# Side-chain changes in a minibinder against a Kosakonia DUF4440 protein

The target is a DUF4440 domain-containing protein from Kosakonia, and the sequence used here may be one domain of it. Its site combines a strongly acidic loop, neighbouring loops, and hydrophobic residues on helices and strands. The 94-residue minibinder meets this surface mainly with two helices and a C-terminal tail.

Target sequence: MMDDNQTLCAKLRERERQLHCLETRNQLSVIDELLHEQFFEIGRSGRRYDRAQVVDALINDTPEDEIHAEDFAVTVLSEGCALLTYRSFTFDAQGAMAKPTLRASIWIKTGEEWQMQFHQGTPEAC

Starting binder: GERLILTEAQKEAVRRAIKGKRMVIKQAGKNIEKTAAEMKRQRKAGEEPDPKTVEYYKDLTEKKERAKRRAAASKRSLAGEIVEDEPSDDVDVL

In silico complex, binder last:
């Protein structure tokens, strides 16, 4: 049996990956399950997005590259509140890592399920 | 001429990139069709399509064509050609 932090990390990683996956990230039912009603994001550009703007982008903006993620870690901030951190990237035409990004999300538990209340991606420093 | 030698791990990463571009092409194509239908409805109603909708259609078309070119470049890389990946727009959210 994994310990409680390992179990929580795996659960939140799985939920986060549904928002990375090109086939699931544009499905309103997935988005409604995963994003908290007061969700907001600071994008890789430093621009702030509210929930409606992110939902519109997920549904209507087709990413040009599939996002891959690694190095997931969870920090329990308080009961029902967790910080998930990880590194993401894409692959270029020769299979090299491109656009490395350090990411953080805040997940809030309501009842038995977790919803993302905050996300931020920061381009990784050279 | 010079040839590119990829490790097996690099070849696998390129194959994943090609699969990703095929998904991008498919999804952009669906949104292009949806947007074209909306513009057609606006014209049948005697209206000019909304400028933001026209810009979105153009952006989708450019994304689809870029994805085709990038998938082709990746296939050439698997075949041993030295290629450069062209720039693409950053995904700003999630």
């Amino acid at each position: 049996m994994m310990d409680d932090n390992q179990t929580l990390c795996a659960k939140l990683r799985e939920r986060e990956r549904q928002l990375h996956c090109l086939e699931t990230r544009n499905q309103l039912s997935v988005i409604d399950e995963l994003l908290h009603e007061q969700f907001f994001e600071i994008g890789r550009s430093g621009r702030r997005y509210d929930r409606a703007q992110v939902v519109d982008a997920l549904i209507n903006d087709t990413p040009e590259d599939e996002i891959h993620a690694e190095d997931f870690a969870v920090t329990v901030l308080s009961e029902g509140c967790a910080l998930l951190t990880y590194r993401s990237f894409t692959f270029d035409a020769q299979g090299a890592m491109a656009k490395p990004t350090l990411r953080a999300s805040i997940w809030i538990k309501t009842g038995e399920e977790w919803q993302m209340q905050f996300h931020q991606g920061t381009p990784e420093a050279c | 001429g010079e040839r590119l030698i990829l490790t097996e791990a690099q070849k696998e990463a390129v194959r994943r990139a090609i699969k990703g571009k095929r998904m991008v092409i498919k999804q952009a194509g669906k949104n292009i069709e949806k947007t074209a239908a909306e513009m057609k409805r606006q014209r049948k109603a005697g209206e000019e399509p909304d400028p933001k909708t026209v810009e979105y259609y153009k952006d989708l078309t450019e994304k689809k064509e870029r994805a085709k070119r990038r998938a082709a470049a990746s296939k050439r890389s698997l075949a041993g050609e030295i290629v450069e990946d062209e720039p693409s727009d950053d995904v700003d959210v999630l």

All structures and outcomes here come from computation, not from measurement. Each trial makes one change to the best design so far, and the changed residue is always the binder's.

## Trial 1: S74I

S74, on the binder's second helix, only grazes target A93. With isoleucine here, the design ranks far lower than the start.

I74 rests against A93, but the binder's first helix loses contacts with target T62, Q94 and G95. The bulky, branched side chain may fit only by shifting the binder.

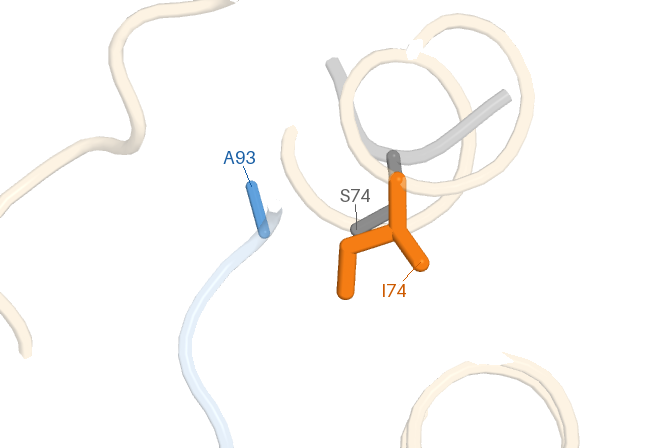
S74I beside target A93, with the old side chain in gray, the new one in orange and the target in blue. Only one of the repeated predictions is pictured each time, with dashes for its possible hydrogen bonds; the discussion ignores those that don't recur across predictions.

## Trial 2: S74A

The same serine, at the edge of target A93, now becomes alanine. Predicted affinity is about the same as for the start.

A74 also sits against A93, without the losses seen with isoleucine. Small size seems to matter more here than the hydroxyl. The serine stays.

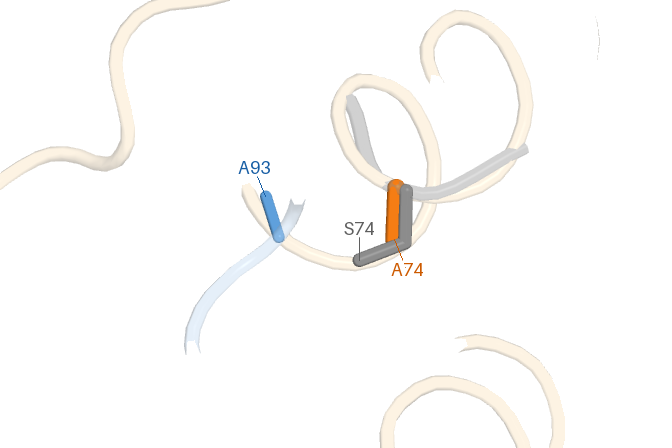
S74A beside target A93.

## Trial 3: D89E

In the binder's tail, D89 hydrogen-bonds through its backbone to target E64, whose negative charge lies close to its own. Glutamate is predicted to be tolerated, with no gain over the start.

E89 keeps the backbone bond and lies near both E64 and D61 of the target. Lengthening the acid presumably leaves the repulsion unrelieved, and the change is not kept.

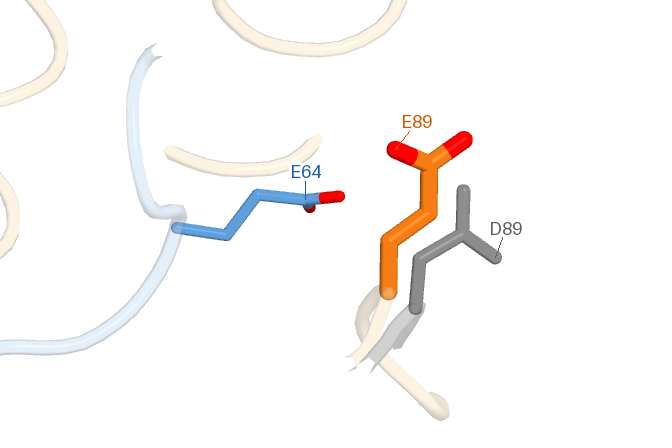
D89E with target E64.

## Trial 4: S88A

Tail residue S88 lies against target E64 and hydrogen-bonds to target D65 and K99. The alanine variant scores below the start.

A88 makes only marginal contact with these residues. Other contacts rearrange too, but the likeliest cost is the missing hydroxyl, which helps tie the tail to two target loops.

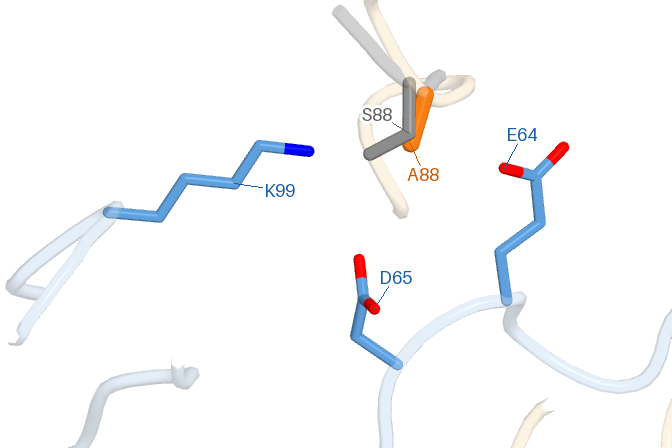
S88A among target E64, D65 and K99.

## Trial 5: G20F

G20, on the binder's first helix, scarcely reaches target L22 and E66. With phenylalanine, predicted affinity increases, and this becomes the best design so far.

The ring lies against target L22, E64, D65 and E66. Nearby, binder R16 trades a hydrogen bond to target H68 for a salt bridge with E66. Phenylalanine probably fills space that glycine leaves empty, covering the leucine and the nonpolar parts of the acidic loop. Replacing glycine may also steady the helix.

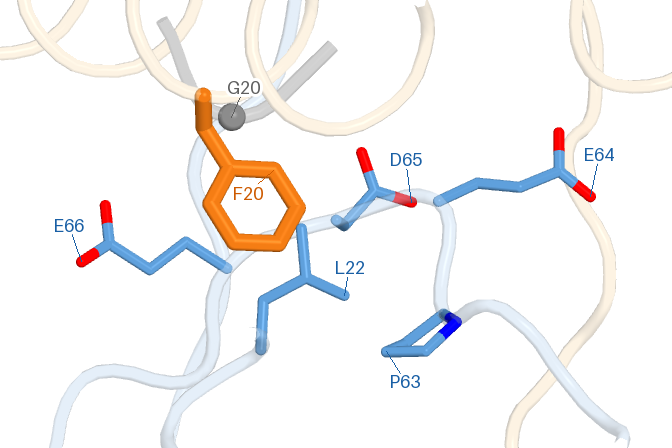
G20F with target L22, P63, E64, D65 and E66.

## Trial 6: D59K

D59, on the binder's second helix, has no lasting contact with the target. Reversing its charge with lysine leaves the design level with the G20F variant.

K59 finds no steady partner either, which suggests that a positive charge does little without one, even against an acidic site. The aspartate remains.

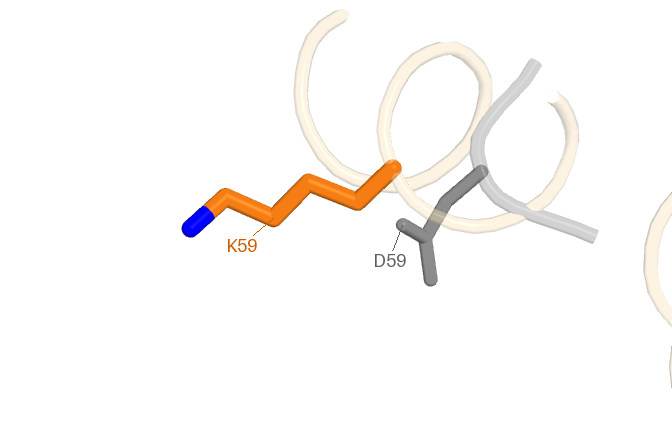
D59K, with no target residue close enough to be drawn.

## Trial 7: D89K

Lysine now replaces binder D89, which has a backbone bond to target E64 and a like charge close to it. Predicted affinity is essentially unchanged.

K89 only brushes target E64 and K99. The repulsion disappears, but so does the backbone bond, and the two effects may cancel. The change is set aside.

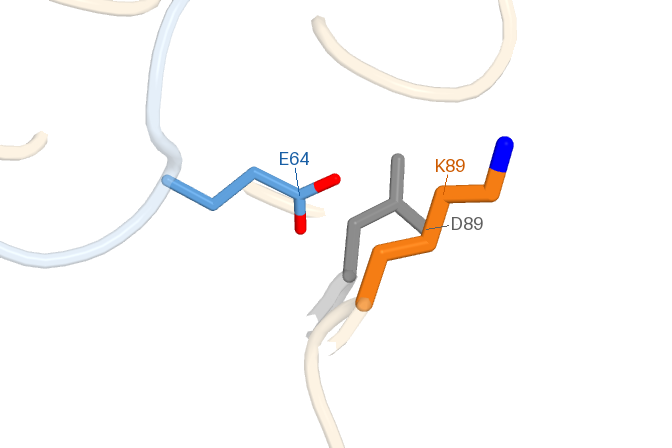
D89K with target E64.

## Trial 8: A13L

A13, on the binder's first helix, contacts the aromatic target residue F91. Leucine ranks about the same as the best design so far.

L13 meets the same residue, so its extra carbons apparently add little to what alanine provides. The alanine is retained.

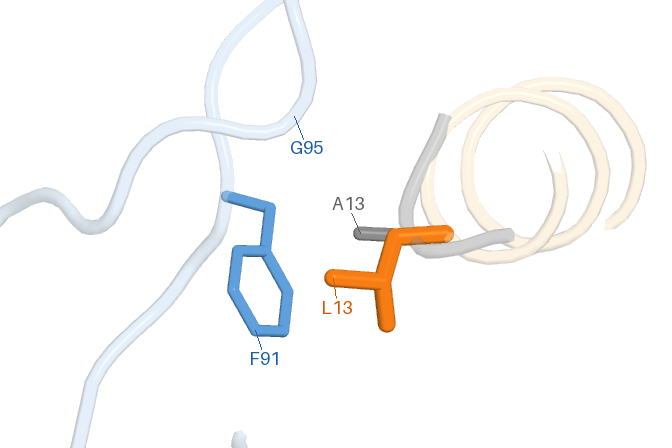
A13L near target F91 and G95.

## Trial 9: Q10S

Early in the first helix, binder Q10 lightly touches target Q94 and G95. Shortening it to serine is predicted to be tolerated, though not advantageous.

S10 is just as loosely engaged, as might be expected at the rim of an interface. The glutamine stays.

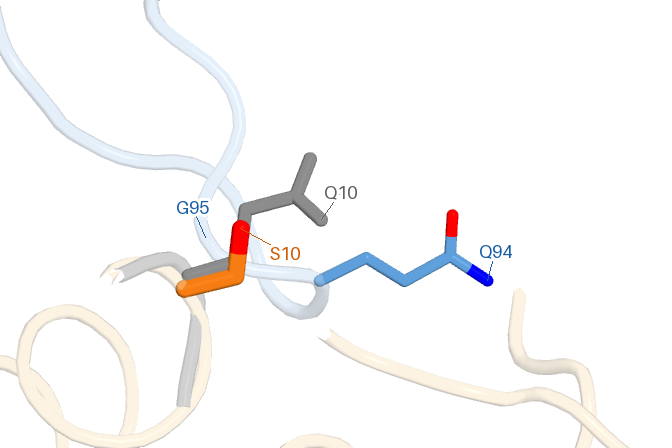
Q10S near target Q94 and G95.

## Trial 10: Q10H

The same glutamine, on the fringe of target Q94 and G95, becomes histidine. This variant scores level with the best design so far.

H10 settles against target G95 and A96, but such peripheral contact may be too exposed to matter. G20F is still the only change carried forward.

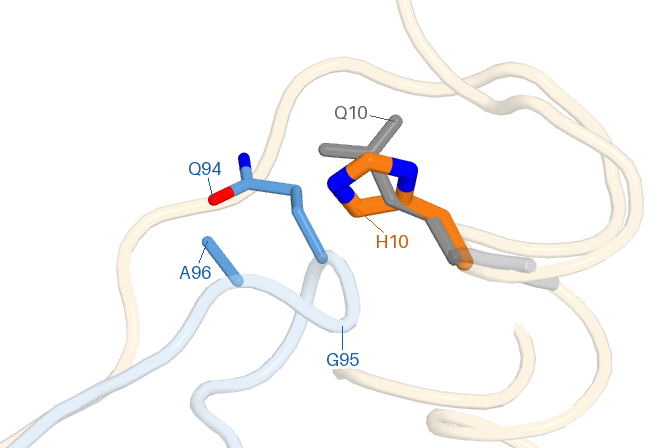
Q10H near target Q94, G95 and A96.

## Trial 11: F20R

Binder F20 covers target L22, E64, D65 and E66. When arginine takes its place, predicted affinity decreases.

R20 still reaches L22, D65 and E66, and it hydrogen-bonds to the backbone of target P63 and D65. These bonds probably fail to repay the loss of the ring and the cost of stripping water from a charged group.

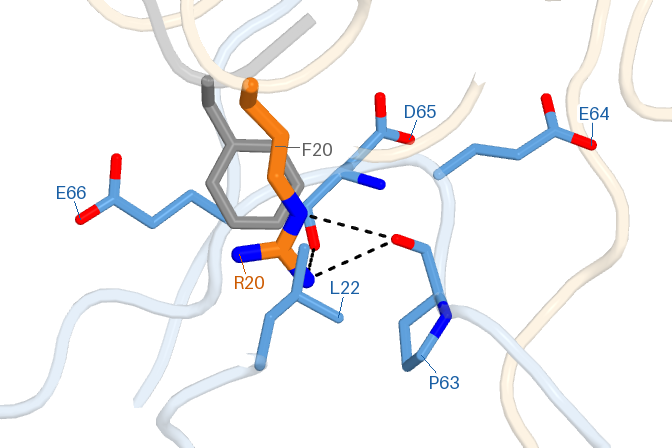
F20R with target L22, P63, E64, D65 and E66.

## Trial 12: S88Y

In the best design so far, binder S88 touches target E64 and hydrogen-bonds to target D65. Tyrosine makes no clear difference to the ranking and is not kept.

Y88 preserves both interactions, although the tail rearranges and binder D90 loses its salt bridge with target R44. Taken with S88A, this suggests that a hydroxyl matters more than size here.

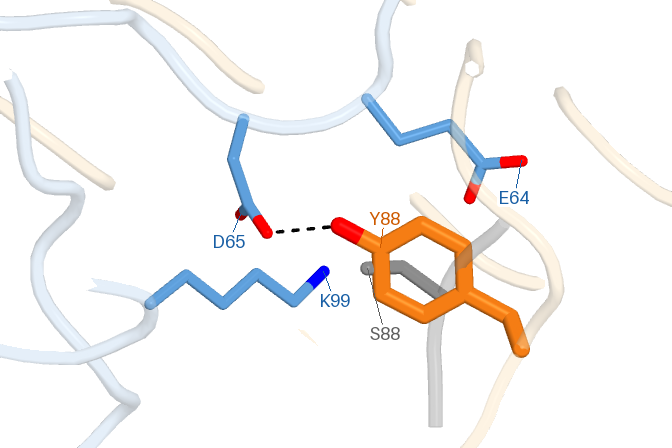
S88Y among target E64, D65 and K99.

## Trial 13: F20K

Lysine replaces binder F20, the ring between target L22 and the acidic loop. The change is predicted to be severely damaging.

K20 forms a salt bridge with target E23 and still touches target E66, but gives up L22, E64 and D65. Arginine keeps more of that packing and loses less, so covering this patch appears more valuable than matching its charge. F20 stays.

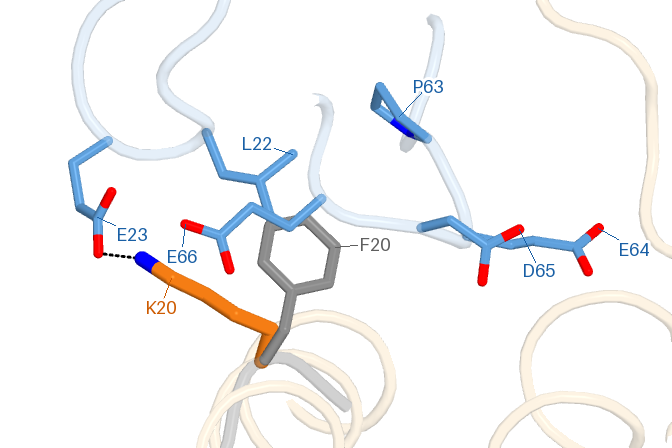
F20K with target L22, E23 and the stretch from P63 to E66.

## Trial 14: D92E

Binder D92 nestles against target G43, S45 and Y49, with hydrogen bonds to target R44, S45 and Y49. The glutamate variant ranks alongside the best design so far.

E92 keeps bonds to S45 and Y49 but loses those to R44, while binder V93 shifts from target E41 and Y49 toward A57 and L58. The tail seems flexible enough to absorb the longer acid. The change is not adopted.

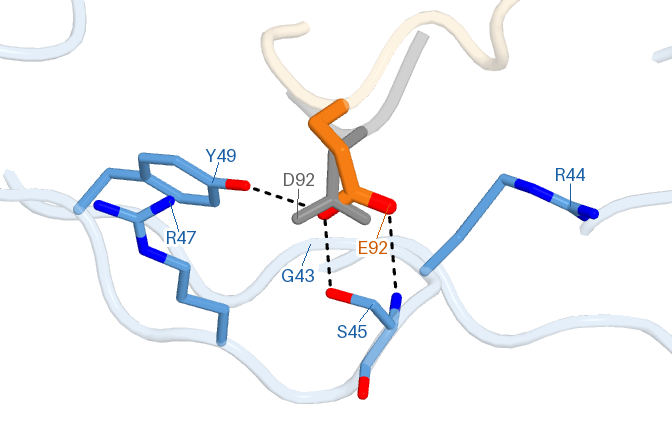
D92E with target G43, R44, S45, R47 and Y49.

## Trial 15: R16G

Binder R16 forms a salt bridge with target E66 and leans on target H68. With glycine, predicted affinity holds roughly steady.

G16 loses both interactions and only skims E66, so the contacts do not readily explain the result. An exposed salt bridge may simply be worth little. The arginine remains.

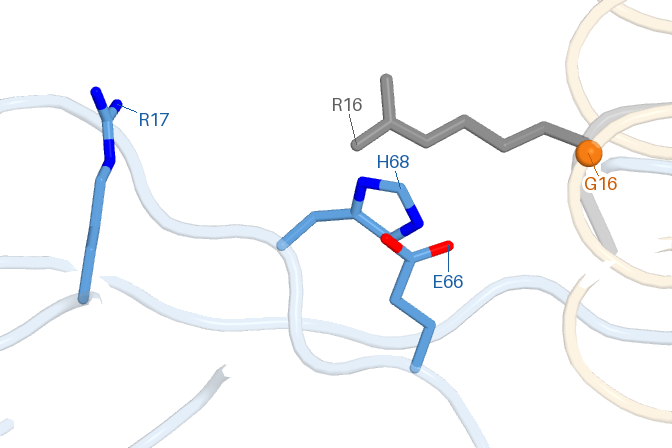
R16G with target R17, E66 and H68.

## Trial 16: L60N

L60, on the binder's second helix, makes no persistent contact with the target. Asparagine ranks higher than the best design so far and is kept.

Binder N60 hydrogen-bonds to target T62 and to the backbone of the target's own N60. The first helix also gains contacts: binder Q27 with target N26, binder A28 with target T62, and binder N31 with the backbone of target N60. A short amide likely suits this polar loop, where leucine can offer no side-chain hydrogen bonds, and may help seat both helices.

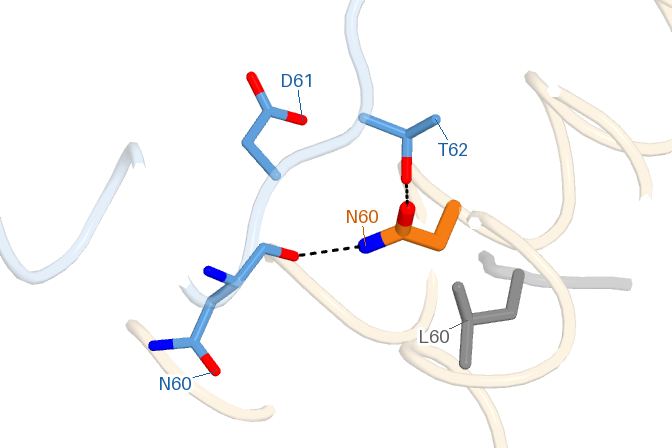
L60N with target N60, D61 and T62.

## The best design

The best design overall carries G20F and L60N, and its predicted affinity is far higher than that of the start.

Final binder: GERLILTEAQKEAVRRAIKFKRMVIKQAGKNIEKTAAEMKRQRKAGEEPDPKTVEYYKDNTEKKERAKRRAAASKRSLAGEIVEDEPSDDVDVL

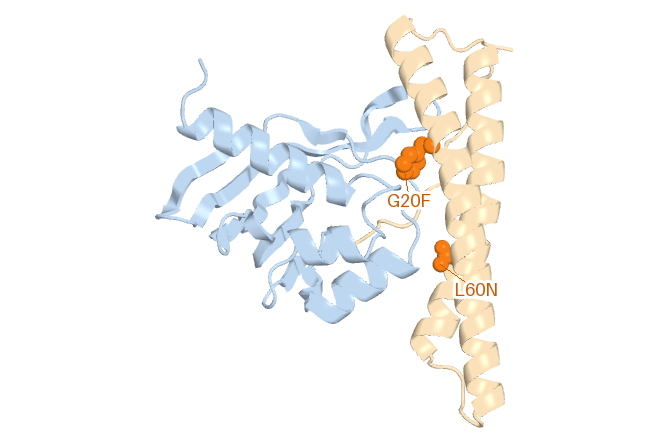
The final complex, with the target in pale blue, the binder in pale orange and the side chains that differ from the start as orange spheres.

## What this target wants from a binder

The predictions favor an aromatic ring at binder position 20, covering target L22 and the acidic loop, and a short amide at position 60, bonding to target N60 and T62. They also favor a small residue at binder position 74 and a hydroxyl at 88.

In the modelled complex, binder K21, K63, R66 and R70 pair with the acidic loop, while binder V93 and L94 cover hydrophobic target residues including Y49, V54, L58 and M116. These binder positions are not varied, so their importance is inferred from contacts alone. At binder position 92, either acid can bond to target S45 and Y49.

The predictions argue against a bulky, branched residue at binder position 74, alanine at 88, and arginine or especially lysine in place of the ring at 20. The changes tried at 10, 13, 16, 59 and 89 make little difference. Although the site is acidic, none of the added positive charges raises predicted affinity, and the gains appear to come from filling space and placing hydrogen bonds.